The target was dihydroxy-acid dehydratase from Halobacteriales.

Target sequence: MTESFAVGDTFERVTEDVSREDFVRYAGASGDFNPIHYDDPHARDAGYPSVFGQGMFTAGVASALVRETFGLAGLREYDTRFVAQVWPGDTLTTTLEITAVEDAADGTRVEADLVVTNDDGERVVDGGAVAVVE

Starting minibinder: VRVGEVEITVEGDVDPNNADSDELDYRVKFRWLAPISIAETIENLRRIIEQQPGTLVGAMAKTLLAAFEEEKRELEQ

In silico complex, binder last:
Amino acid sequence: MTESFAVGDTFERVTEDVSREDFVRYAGASGDFNPIHYDDPHARDAGYPSVFGQGMFTAGVASALVRETFGLAGLREYDTRFVAQVWPGDTLTTTLEITAVEDAADGTRVEADLVVTNDDGERVVDGGAVAVVE
Amino acid sequence: VRVGEVEITVEGDVDPNNADSDELDYRVKFRWLAPISIAETIENLRRIIEQQPGTLVGAMAKTLLAAFEEEKRELEQ
Repeated sequence: MTESFAVGDTFERVTEDVSREDFVRYAGASGDFNPIHYDDPHARDAGYPSVFGQGMFTAGVASALVRETFGLAGLREYDTRFVAQVWPGDTLTTTLEITAVEDAADGTRVEADLVVTNDDGERVVDGGAVAVVE
Repeated sequence: VRVGEVEITVEGDVDPNNADSDELDYRVKFRWLAPISIAETIENLRRIIEQQPGTLVGAMAKTLLAAFEEEKRELEQ
């Protein structure tokens, strides 16, 4: 099977039902123990309706699709912009869309837009990846 | 922040020294400045984490390190 990419190809990964437990697990792994991510009274005192996930939690979710699509050996760039909070109960859809494919000295250089959306269709992350694949 | 051939930068109106930031509209970008191995990437990410405790750069490095360690483990099977 030829693993080639064309502009306009899309790839998708769904992460169902993110939870308060997921945010607590991420806090333990990352050291990000801001109570806004696990303590509802604290989050409400800060003006939010509930706790929400860490931005980097969502960056980690999105990176799984990048790894599945390109592998990590040829990855050259990965970026995320955090545009909305992720709430407990959200289902996240990560999408990569190929925007450029070019020959390069060491393989094929592929550029992709990365988006993470929730079940309402709202973007929570905009970003991108660049990889050189063989 | 750059260690070896890897670089992580933070852009936008955000405190880069606060890994716990709840701000929006900031961007964290990870770049490879030249091709290096998975193992070398892991080593450089670990060094960034050691140098950057409690920062957004450090948090992104931890996130990516987990992914690279998984890929390395699969290659060694």

All structures and outcomes here are computed predictions, and none has been checked by experiment.

The first round made R27A and R31M in the binder's third strand. R27 had formed a salt bridge with target D79, close to the like-charged R81, and R31 had rested against target E77. At a quick look, the pair seemed to hurt predicted binding badly. The variant could not be placed reliably on the target, so neither edit could be singled out.

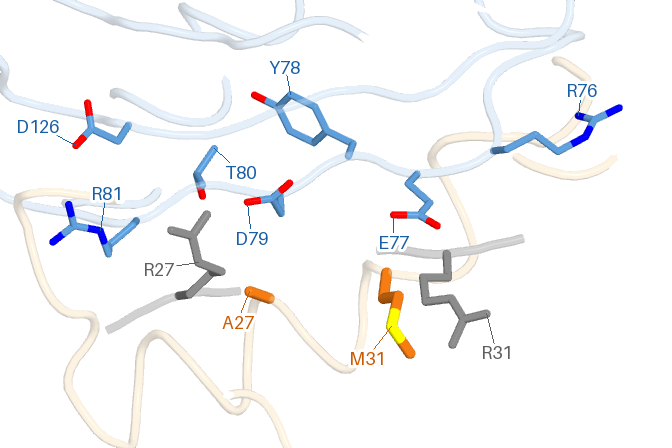
R27A and R31M overlaid on the earlier pose, with old side chains gray, new ones orange and target residues, including E77, D79 and R81, blue. Dashes in these pictures mark polar contacts in a single prediction; the text goes by what most predictions agree on, which may be fewer bonds.

Round two combined F30W and M60L. Both original residues had leaned on target Y78, and M60, from the second helix, also met target M56. Following these edits, the binder was predicted to bind more weakly. W30 kept the packing and backbone hydrogen bond with Y78, but L60 reached only M56. Poorer coverage of Y78 or the bulk of the indole may have been responsible.

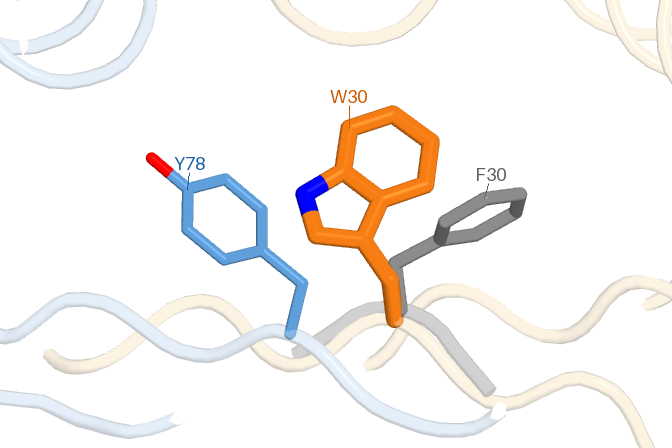
F30W beside target Y78.

Round three tried F68Y on a binder ring that lay against target L72. Modelled binding, given this edit, stayed level. The tyrosine kept that packing and hydrogen-bonded to the L72 backbone, while binder E70 lost its salt bridge to target R67. Gain and loss may have cancelled.

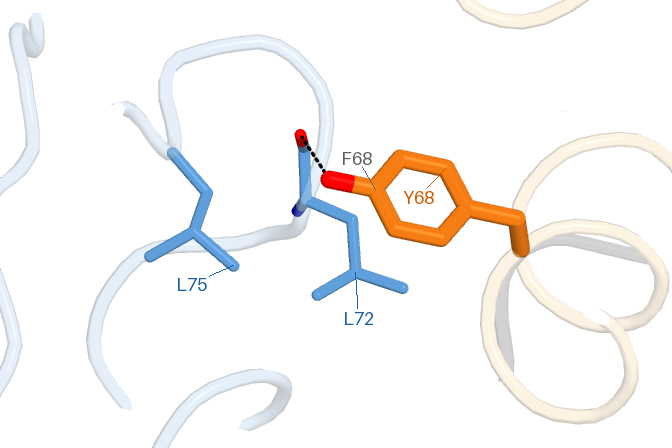
F68Y with target L72 and L75.

Round four paired D20H with V28L. Binder D20 had sat in a loop against target N34 and the like-charged D32, while V28 touched target M56 and bonded to the T80 backbone. Taken together, the edits appeared neutral for predicted binding. H20 hydrogen-bonded to D32 and L28 added contact with target F82, but these plausible gains brought no clear benefit.

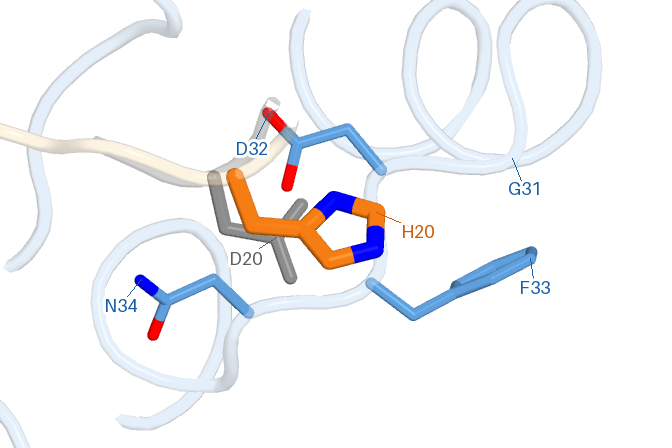
D20H near target D32 and N34.

Round five introduced F30L and W32P. F30 had packed and paired backbones with target Y78, and W32 had done likewise with target R76 while also touching L75. On a quick pass, the computed effect seemed neutral. L30 kept only its backbone bond, whereas P32, having no amide hydrogen, kept only its packing. New contacts from binder V28 to target T80 and binder F68 to target L75 may have compensated.

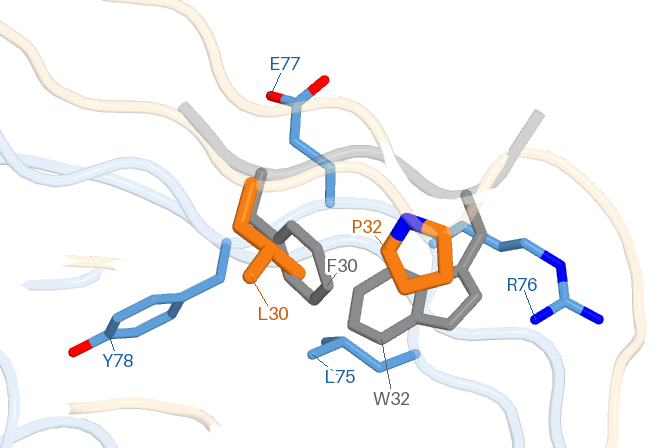
W32P and F30L along target L75 to Y78.

Round six made D22P, where the binder loop touched target F52. After this edit, the binder was expected to bind about as strongly as before. Proline still met F52, suggesting that this contact did not need a carboxylate.

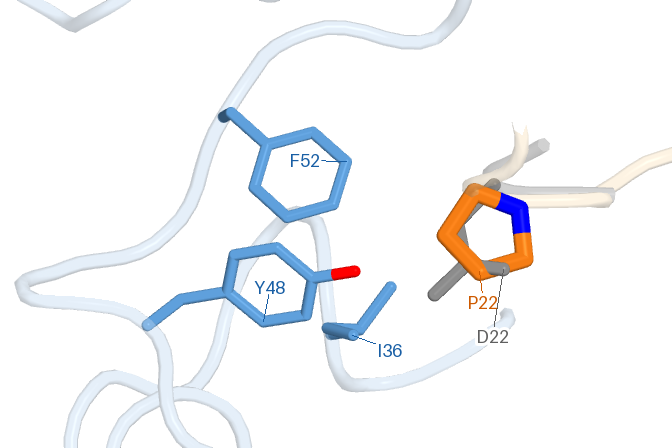
D22P with target I36, Y48 and F52.

Round seven tried F30D, replacing the ring that lay on target Y78. Predicted binding dropped sharply. No dependable arrangement of the complex emerged, probably because burying a charge against an aromatic surface cost too much lost hydration.

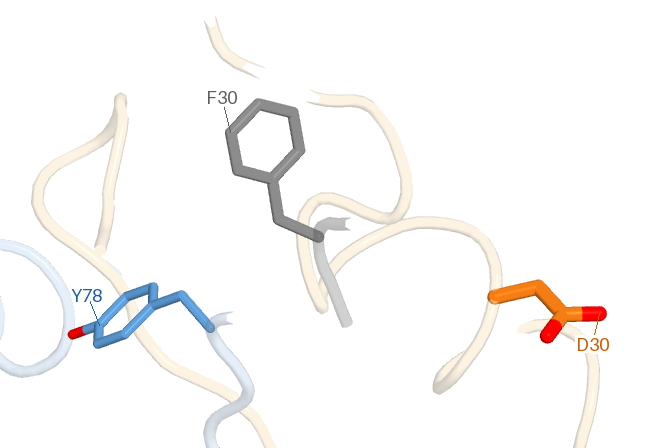
F30D overlaid on the earlier pose beside target Y78.

Round eight made E70W and E71M. Both glutamates had formed salt bridges with target R67, and E71 had also touched target L72 and bonded to its backbone. Together, the edits appeared to disfavor binding in the model. W70 found no stable partner, M71 retained only the L72 packing, and binder E74 lost its own bridge to R67. That arginine seemed to need acidic partners.

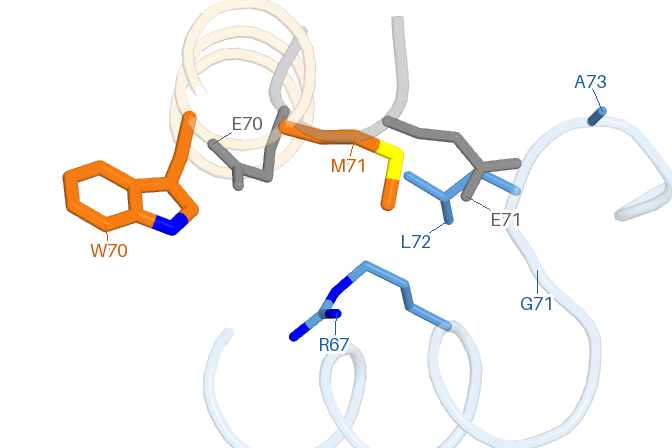
E71M and E70W near target R67 and L72.

Round nine combined R27M with T63R. R27 had bridged to target D79, while T63 only grazed target Y26, M56, A59 and G60. At first glance, the pair seemed to damage predicted binding severely. The model gave no trustworthy placement. A long, charged arginine might not have fitted at position 63, though its effect could not be separated from that of R27M.

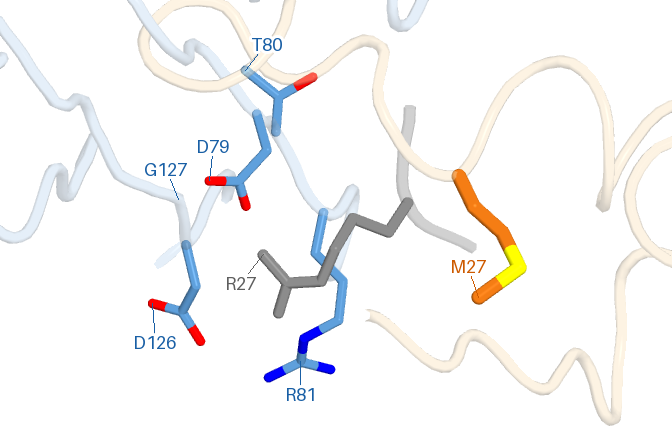
R27M overlaid on the earlier pose near target D79, R81 and D126.

Round ten made D20Y and L56Y. D20 had adjoined target D32 and N34, and L56 had just brushed target M56. Following the edits, computed binding was about as strong as before. Y20 lay against target G31 and D32, while Y56 remained peripheral. Removing the like charge was apparently not enough in this pairing.

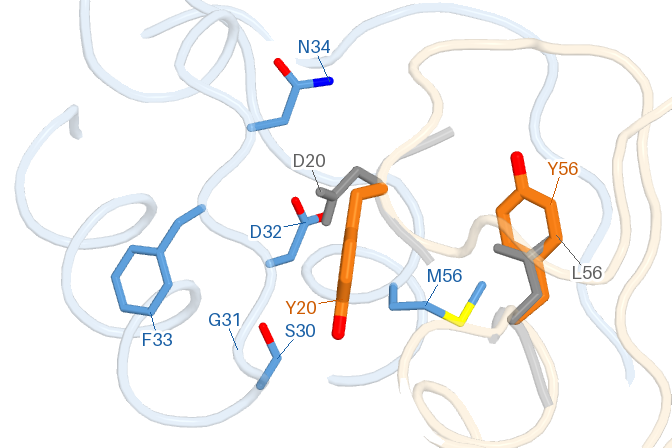
D20Y and L56Y with target G31, D32, N34 and M56.

Round eleven tested R27T at the arginine lying across target D79 and R81. Predicted binding held level. Threonine scarcely reached either residue, so the salt bridge looked dispensable, perhaps because repulsion from R81 went with it. The earlier collapses may thus have come from the accompanying edits, or from alanine and methionine supporting the strand less well than beta-branched threonine.

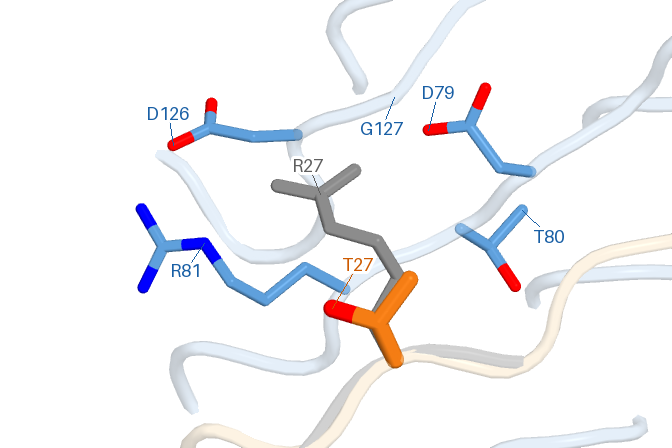
R27T near target D79, T80 and R81.

Round twelve made L24F, at a loop residue resting along target F82, V83, A84 and Q85. Taken on its own, the edit appeared neutral in the prediction. The ring kept V83 and Q85, and binder V28 picked up F82, so packing seemed merely to have been redistributed.

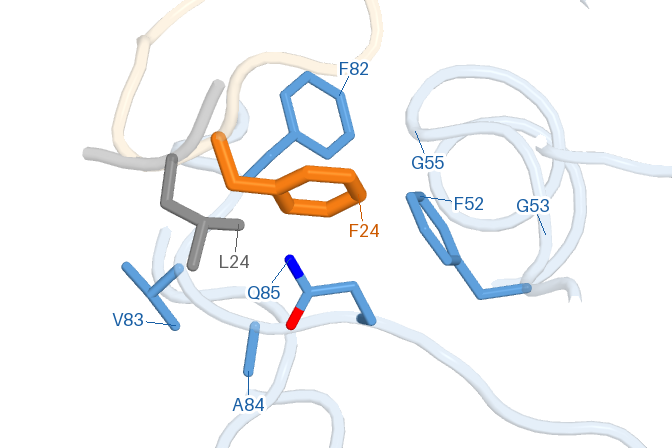
L24F beside target F82, V83, A84 and Q85.

Round thirteen paired A19L with Y26F. A19 had skimmed target D32, and binder Y26 had packed and paired backbones with target F82. A quick pass suggested little change in modelled binding. L19 took over from binder D20 in packing against D32, and F26 held F82 while adding target M56. The hydroxyl at position 26 was probably not essential.

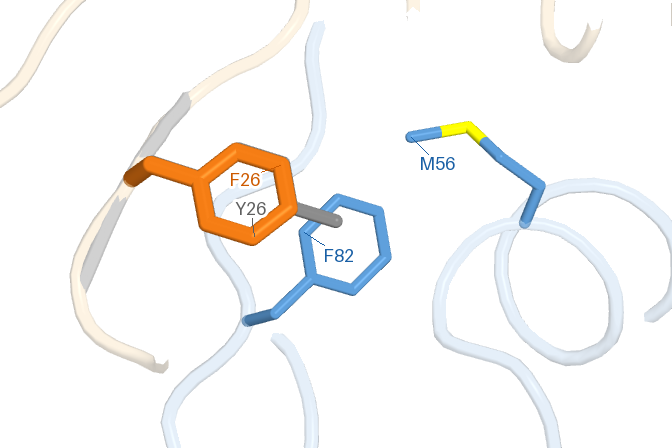
Y26F with target M56 and F82.

Round fourteen, still on the starting design, made D20S and D25G. D20 had faced the negative charge of target D32, while D25 had bridged to target R81 and bonded to the F82 backbone. Following these edits, the binder was predicted to bind more strongly, and it became the current lead. S20 hydrogen-bonded to D32 and stayed against target N34, while G25 gave up the bridge but kept the backbone bond. Replacing repulsion with a small donor may have helped, but histidine had also bonded to D32 without a gain, so glycine's backbone freedom could have mattered as much.

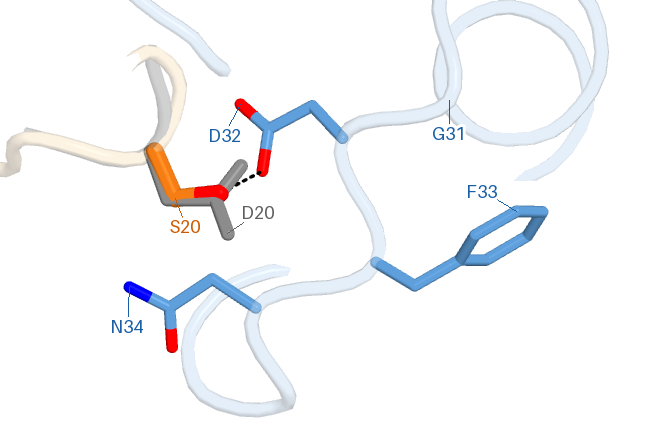
D20S near target D32 and N34.

Round fifteen added F68L and E74D to the current lead, in which F68 touched target L72 and E74 bridged to target R67. Computed binding, given the pair, dropped. L68 still met L72, but D74 had no persistent contact and binder E70 no longer rested on R67. Shortening both side chains may have loosened this end of the helix.

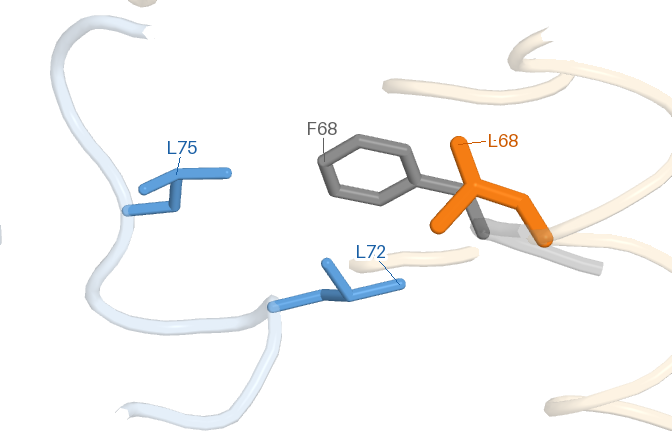
F68L beside target L72 and L75.

Round sixteen made E74D alone, shortening the same partner of target R67. By itself, the edit appeared neutral for predicted binding. Aspartate kept the salt bridge, and binder E70 regained its own. This pointed to F68L, alone or in combination, as the likely source of the previous loss.

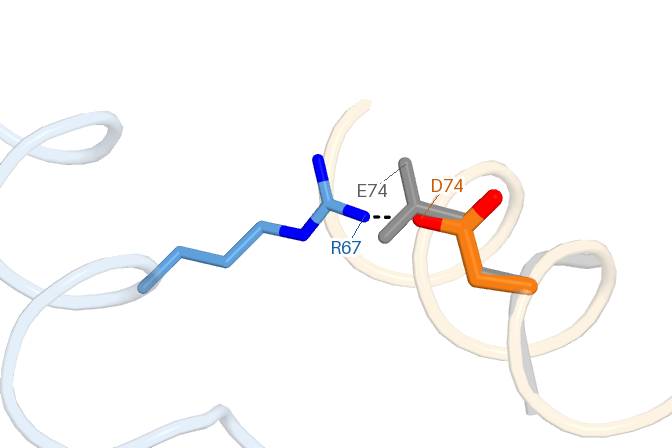
E74D with target R67.

Round seventeen combined R31F and L64H, whose original side chains had touched target E77 and Y78, respectively. On a quick reading, modelled binding seemed unchanged. Both contacts survived, and H64 also reached target A59, while binder V28 slipped off target M56. Both positions seemed able to accommodate a ring.

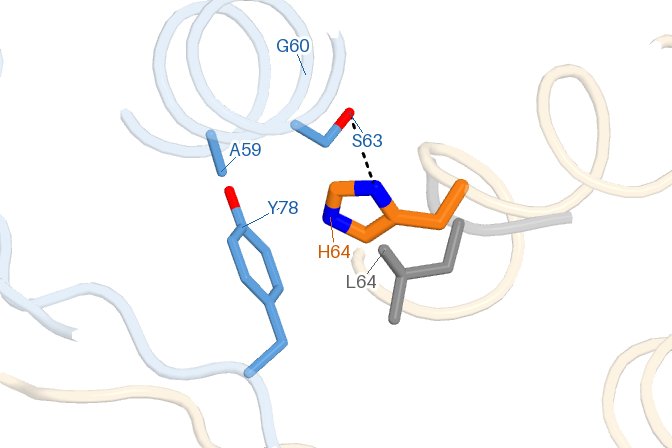
L64H among target A59, G60, S63 and Y78.

Round eighteen made W32V, where tryptophan had covered target L75 and R76 and bonded to the R76 backbone. Following the edit, the binder was expected to bind more strongly, and this variant became the current lead. Valine kept the bond and packing with R76, and binder F30 now reached L75. A compact residue well suited to a strand probably let its neighbour settle closer.

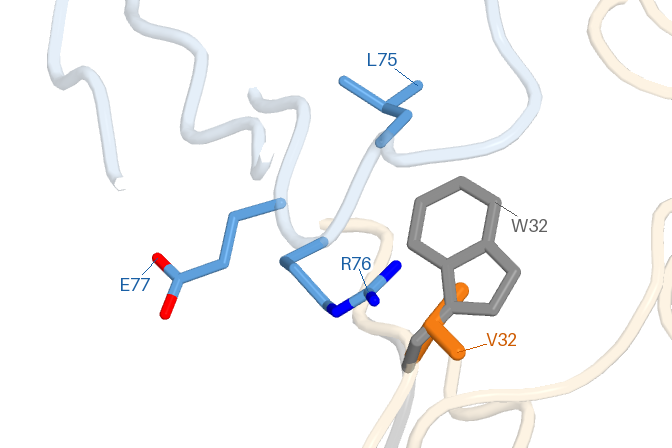
W32V alongside target L75, R76 and E77.

Round nineteen made F30L and I38W. In the current lead, F30 lay against target L75 and Y78, while I38, in the first helix, hardly reached target A73. Predicted binding fell steeply. L30 kept Y78 but lost L75, W38 pressed on A73, and binder E71 lost its bridge to target R67. Since F30L had been tolerated alongside W32P, the new tryptophan may have displaced the binder, or F30 may have mattered more beside V32.

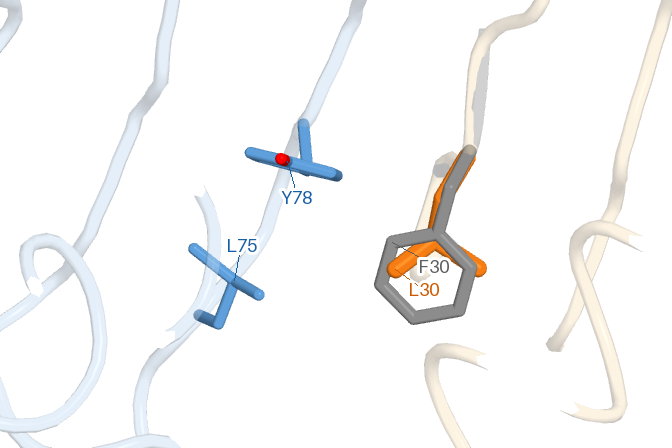
F30L with target L75 and Y78.

The best design overall came from round eighteen. It carried D20S, D25G and W32V, and was predicted to bind far better than the start, with a confidently modelled interface.

Final sequence: VRVGEVEITVEGDVDPNNASSDELGYRVKFRVLAPISIAETIENLRRIIEQQPGTLVGAMAKTLLAAFEEEKRELEQ

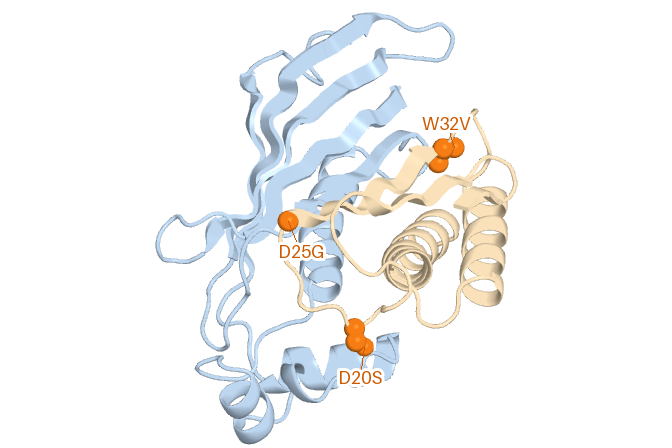
The whole final complex, with the target pale blue, the binder pale orange and the side chains that differ from the start as orange spheres.

Against this target, the predictions favored a binder strand, positions 25 to 32, paired by backbone hydrogen bonds with target F82, T80, Y78 and R76. Along it they favored an aromatic at 26 against target F82, an aliphatic residue at 28 against M56, phenylalanine at 30 over L75 and Y78, and compact valine at 32. In the preceding loop, a hydrophobic residue at 24 covered target V83, and serine at 20 beside target D32 was favored together with glycine at 25.

From the binder's second helix, the preferred arrangement put methionine at 60 across target M56 and Y78, an aromatic at 68 against L72, and acids at 70, 71 and 74 around R67. The predictions argued against aspartate at binder position 30 and against making both 70 and 71 hydrophobic. Arginine at 63, tryptophan at 38 and alanine or methionine at 27 were also suspect, although each was seen only alongside another edit.